The target is a NodB homology domain-containing protein from an unclassified Bacteroidota.

Target sequence: MKSVNKIMNAEKNIYLTFDDGPTPEVTLRVLALLKEYNAKATFFCLGKNVEQFPEIYNEILIQGHAVGNHSYSHLNGWITNNKKYFADVNKASVLIKSRLFRPPYGKLLPIQWFIIKKSYKIVFWTCLSKDYSEKINEEKILYRVKKASKNNAVIVFHDTIKASKKLLNILPEYLEFLKSENFNCVLIK

Starting minibinder: QLSREELRRLMEKVMRESAEFLDNLDEDDFDNVEEFREYMRFFMFVFRSLNGDGDDDDDDFDDA

The two are predicted to dock like this:
Amino acid sequence: MKSVNKIMNAEKNIYLTFDDGPTPEVTLRVLALLKEYNAKATFFCLGKNVEQFPEIYNEILIQGHAVGNHSYSHLNGWITNNKKYFADVNKASVLIKSRLFRPPYGKLLPIQWFIIKKSYKIVFWTCLSKDYSEKINEEKILYRVKKASKNNAVIVFHDTIKASKKLLNILPEYLEFLKSENFNCVLIK
Amino acid sequence: QLSREELRRLMEKVMRESAEFLDNLDEDDFDNVEEFREYMRFFMFVFRSLNGDGDDDDDDFDDA
Repeated sequence: MKSVNKIMNAEKNIYLTFDDGPTPEVTLRVLALLKEYNAKATFFCLGKNVEQFPEIYNEILIQGHAVGNHSYSHLNGWITNNKKYFADVNKASVLIKSRLFRPPYGKLLPIQWFIIKKSYKIVFWTCLSKDYSEKINEEKILYRVKKASKNNAVIVFHDTIKASKKLLNILPEYLEFLKSENFNCVLIK
Repeated sequence: QLSREELRRLMEKVMRESAEFLDNLDEDDFDNVEEFREYMRFFMFVFRSLNGDGDDDDDDFDDA
């Protein structure tokens, strides 16, 4: 019985992702937790934060995580002029050397998508944790991410000051859950 | 979060820009036209969820 269950669960990859960093203290604590659980993740960084905290950005890379472009200023593509939007993404590309892009808010107009896709793999998600939300408590956030945890799930957290209390309280228990369920936490290529 | 009128105006802008794009393709973009149409269908699906039936609005894009 147990060996049959192991065979059926052989491919259990999960993509942990963190948006809006790097952030002092918060990003470093996330990195420490990931290291404790031998987990790798992908950080979609803001160009403005990489410019301000380049040493934290470098630490993400040194510890073997992936990074992605999350624009420079966190602009909403649905309400931003296309030329301004592309300029903001390109400004971030000077600092963030990656072929991965995640649009802020998940919002891209078709023209924006077409142009950005020429240079980037555009990465959406399967589960938004809502760790930034004042409306959802830690117990509900943990339930959301555990329920969404299946092979090839892409989970979004935010390594920001706003989300930090909820993120740092739930992430240890979530990583323990993933370990107990034999998930491999892997980078997005 | 956009109002219903703002969503309608956005859709009009998207339709106009997409028509102009398709009318003005150069040879370098020709191979990507089908991918553009696929993303347009995806965008329209998401947009309908926001603008039409609120009960089907499981939009995780609002706060990412």

All structures and binding outcomes here were computed, and none was measured.

The first mutant, F61M, ranked about level with the starting design. In the binder's third helix, F61 had rested on the target's W125, whereas methionine found no steady partner. That aromatic contact apparently contributed little.

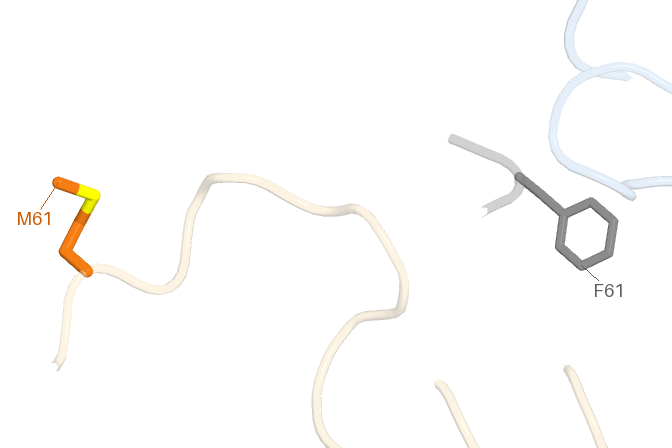
F61M with the old binder overlaid on the new pose, in close-up colours of gray for the old side chain, orange for the new and blue for target residues, none of which is near enough to appear here. Dashes in these pictures mark polar contacts in a single prediction; the text goes by what most predictions agree on, which may be fewer bonds.

E17Y ranked worse. The glutamate, in the binder's first helix, had only grazed the target's N82 and I111. With tyrosine, the complex could not be placed reliably, so whether added bulk or lost charge was responsible remained unclear.

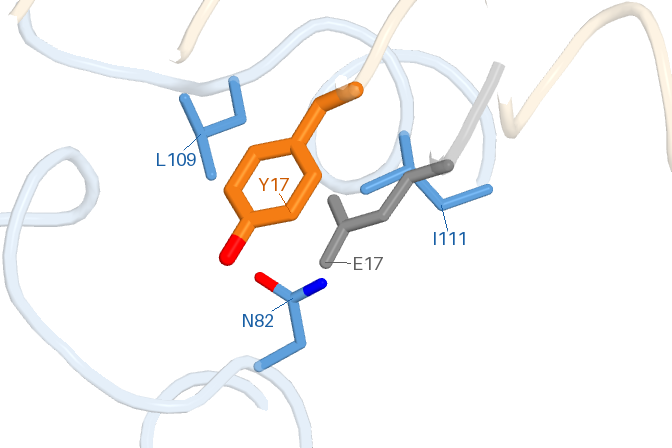
E17Y beside target residues N82, L109 and I111.

The predicted effect of N32L was strongly positive, and this mutant became the incumbent. In the second helix, asparagine had lain against the target's F114, while leucine settled against W113 and K117. A nonpolar side chain plausibly suited the indole ring and the lysine's hydrocarbon stem better than an amide could.

Other contacts moved too. The binder's E17 now met the target's P110 and I111 and hydrogen-bonded to the I111 backbone, while binder residues L10, F21 and D29 let go of L109, I111 and F114, respectively.

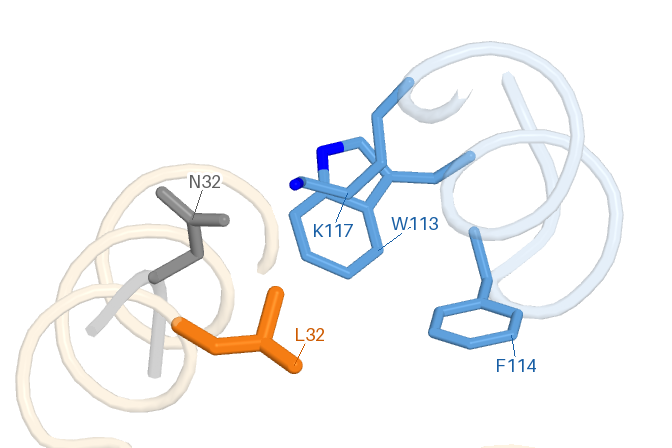
N32L with target residues W113, F114 and K117, the old binder overlaid on the new pose.

F42H, on the N32L background, was predicted to be harmless but no improvement. This second-helix phenylalanine had touched the target's G106, F124 and W125. Histidine kept the aromatic partners, lost G106 and added a hydrogen bond to the W125 backbone, while the binder's L32 slipped off W113. The gains and losses may have cancelled, and F42 stayed.

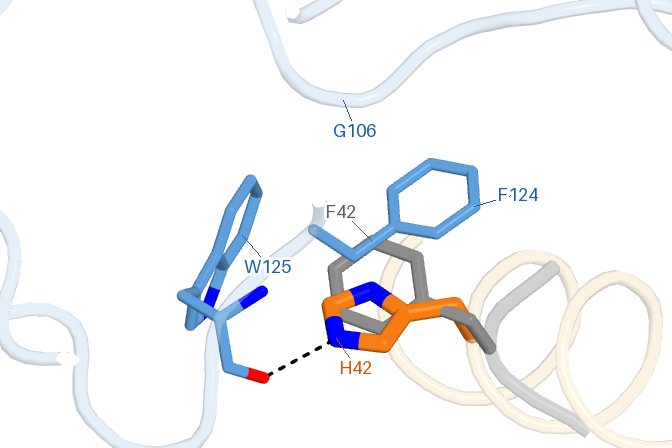
F42H among target residues G106, F124 and W125.

Y39L ranked far worse than the incumbent. From the second helix, tyrosine had packed against the target's L108, P110, W113 and F124 and hydrogen-bonded to the backbone of L108 and L109. The leucine mutant yielded no trustworthy pose, suggesting that hydrophobicity alone could not replace what tyrosine supplied.

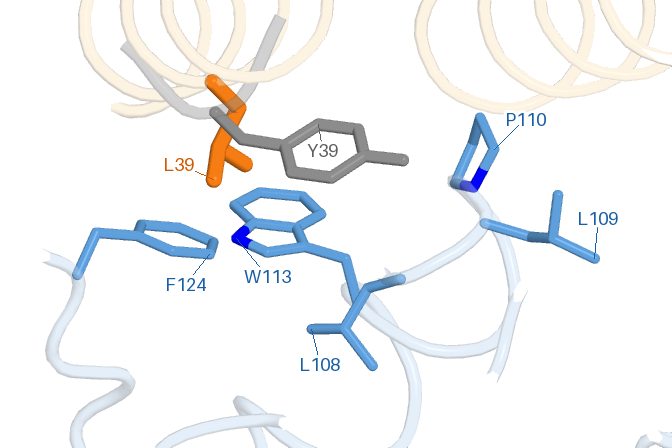
Y39L overlaid on the earlier design's pose, with target residues L108, L109, P110, W113 and F124.

D59E left the ranking essentially unchanged. Neither acid made a lasting contact with the target from this spot in the third helix, so the extra methylene seemed to offer nothing.

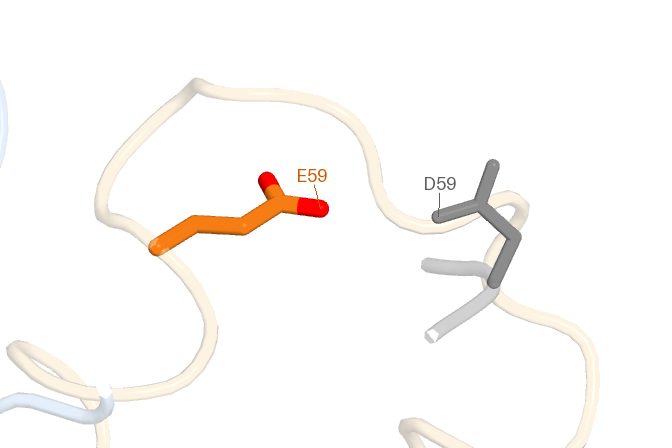
D59E, the old binder overlaid on the new pose, with no target residue near enough to show.

F61M, now added to N32L, again had a neutral predicted effect. This time both phenylalanine and methionine lay against the target's W125 and L128. A flexible nonpolar chain apparently served as well as a ring.

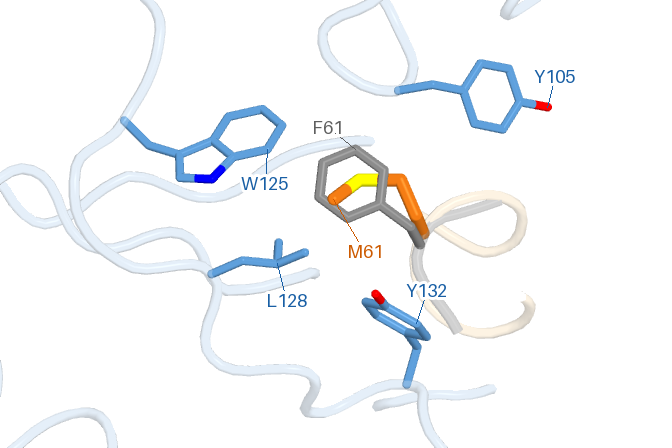
F61M with target residues Y105, W125, L128 and Y132.

A64N ranked neither better nor worse. The binder's C-terminal alanine had packed against the target's L128 and Y132, with its backbone hydrogen-bonded to H74 and H158. Asparagine merely brushed H74 and Y105. Since losing those contacts cost so little, the terminus was probably not an anchor.

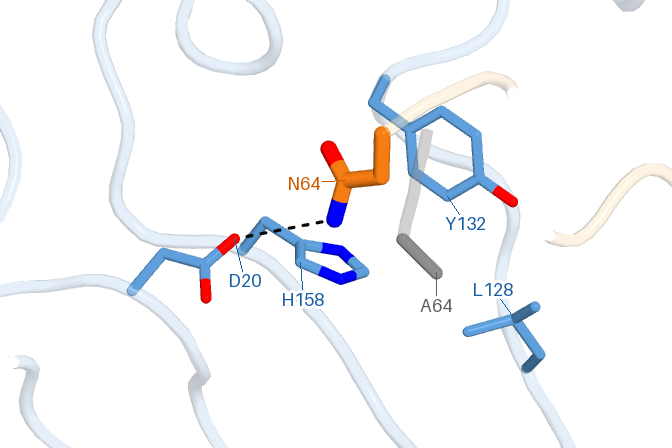
A64N near target residues D20, L128, Y132 and H158.

For D60S, the predicted effect was negligible. Both versions of this third-helix residue hydrogen-bonded to the target's Y132 through the binder's main chain, an interaction that needs no particular side chain.

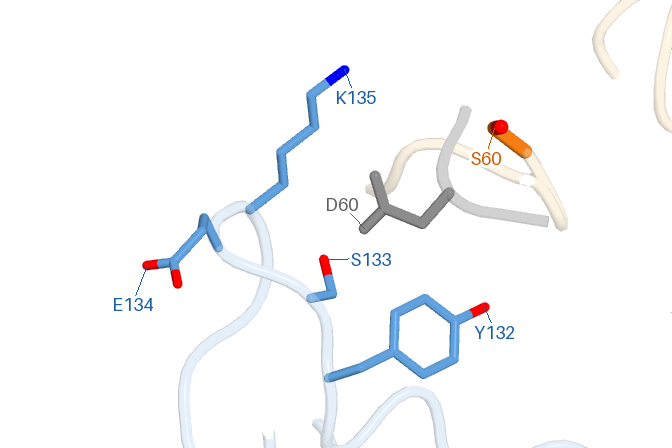
D60S alongside target residues Y132, S133, E134 and K135.

D63Q was also predicted to be harmless, without displacing the incumbent. Near the end of the third helix, aspartate had leaned on the target's Y132 and formed a salt bridge with K162. Glutamine kept the packing and hydrogen-bonded to the same lysine, so a neutral polar group seemed sufficient.

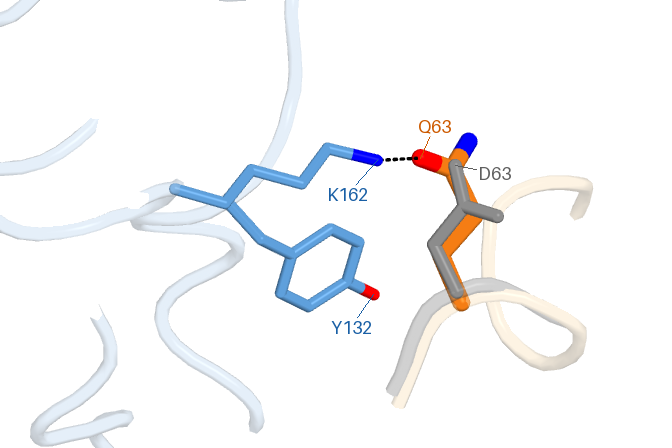
D63Q with target residues Y132 and K162.

F45L was predicted to be very harmful. This second-helix phenylalanine had only skimmed the target's W125, and leucine had no steady contact, which hardly explained such a drop.

The pose shifted, however. The binder's E17 lost P110 and its hydrogen bond to I111, F21 left W113, and the starting design's contacts from L10, F21 and D29 returned. F45 may have supported the binder's own shape or its seating on the target.

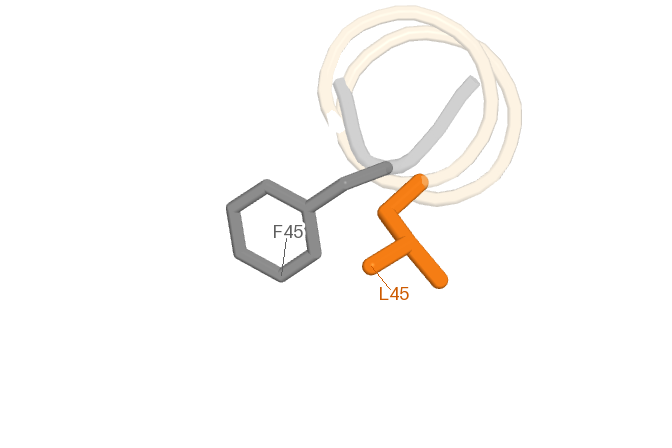
F45L, the old binder overlaid on the new pose, with no target residue within drawing range.

F36I had a strongly negative predicted effect. From the second helix, phenylalanine had covered the target's P110 and W113, but isoleucine touched F114 instead. The binder's L32 lost W113 and K117, and F21 lost W113, which fresh contacts from E38, Y39 and F45 did not offset. A flat ring probably fitted the proline and tryptophan better than a short, branched chain, and helped position its neighbours.

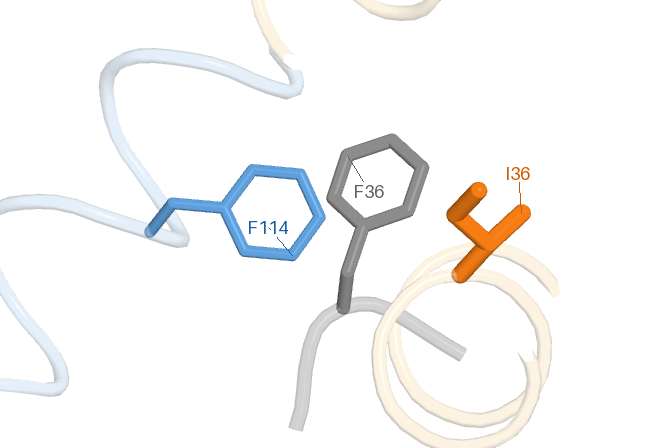
F36I beside target residue F114, the old binder overlaid on the new pose.

Y39T ranked far below the incumbent. Of tyrosine's target partners, threonine retained only P110, and the hydrogen bonds to the backbone disappeared. The binder shifted, with its E17 leaving P110 and I111 for a hydrogen bond to N82, its L2 reaching W78 and its F21 meeting I111. Like leucine, threonine presumably lacked the reach and flat surface this site favored.

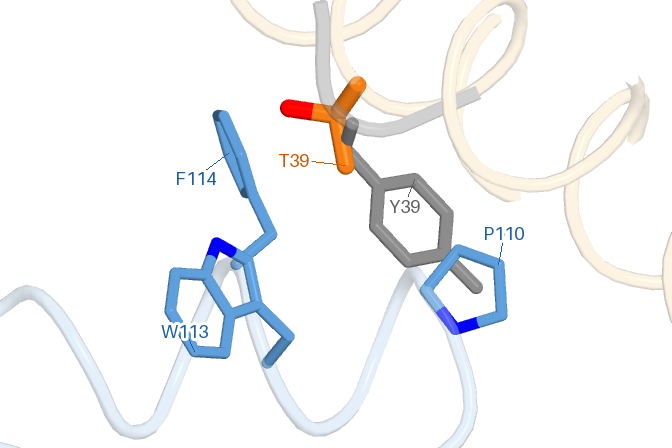
Y39T with target residues P110, W113 and F114, the old binder overlaid on the new pose.

F21V was predicted to be helpful, making N32L+F21V the incumbent. In the first helix, phenylalanine had touched the target's W113 and F114. Valine kept both and added P110 and I111. The binder's N24 and L25 also came against F114, although its E35 lost contact with W113. The smaller side chain may have let this helix sit closer to the target.

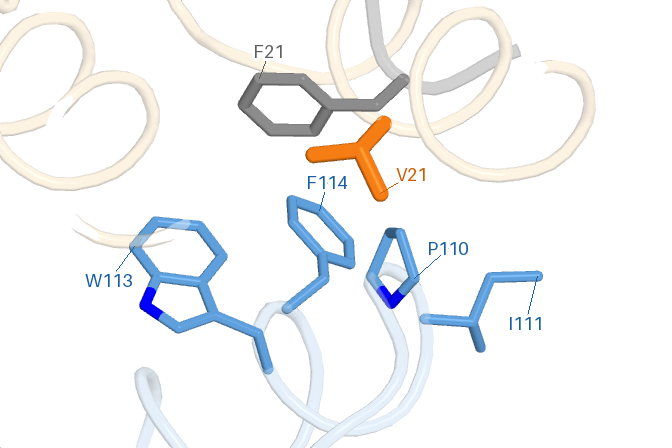
F21V against target residues P110, I111, W113 and F114.

Y39F ranked about the same as the double mutant, so tyrosine stayed. Phenylalanine could not hydrogen-bond to the target's backbone, but it still packed against L108, P110, W113 and F124, and added L109. Set beside leucine and threonine, this pointed to the aromatic ring as the important feature and the hydroxyl as dispensable.

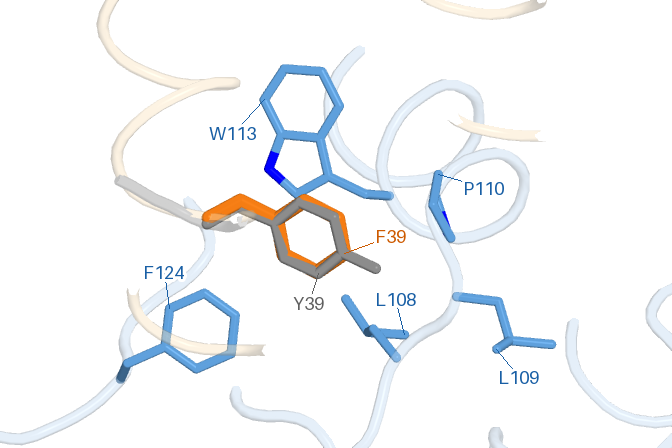
Y39F among target residues L108, L109, P110, W113 and F124.

The best design overall was N32L+F21V, which ranked far better than the start and had a confidently predicted interface.

Final sequence: QLSREELRRLMEKVMRESAEVLDNLDEDDFDLVEEFREYMRFFMFVFRSLNGDGDDDDDDFDDA

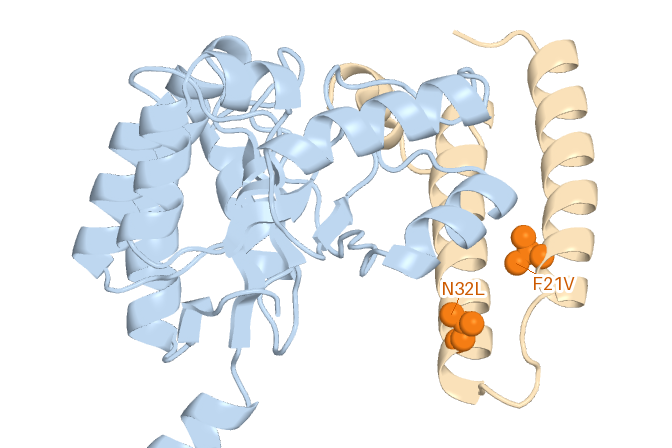
The whole final complex, with the target pale blue, the binder pale orange and the side chains changed from the start as orange spheres.

The predictions favored close, nonpolar coverage of the target's P110, I111, W113 and F114, extending to L108 and F124. On the binder, that meant tyrosine or phenylalanine at 39, phenylalanine at 36, leucine at 32 against W113 and K117, and a compact valine at 21. They also favored keeping E17, hydrogen-bonded to the I111 backbone, and F45, despite its scant direct contact. The binder's L10, F43, V46, F47 and L50 lay against the target's W78, but were never varied.

Position 42 tolerated histidine, and the mutations tried across binder residues 59 to 64 made little difference. By these predictions, the changes to avoid were smaller, nonaromatic side chains at 36, 39 and 45, and tyrosine at 17.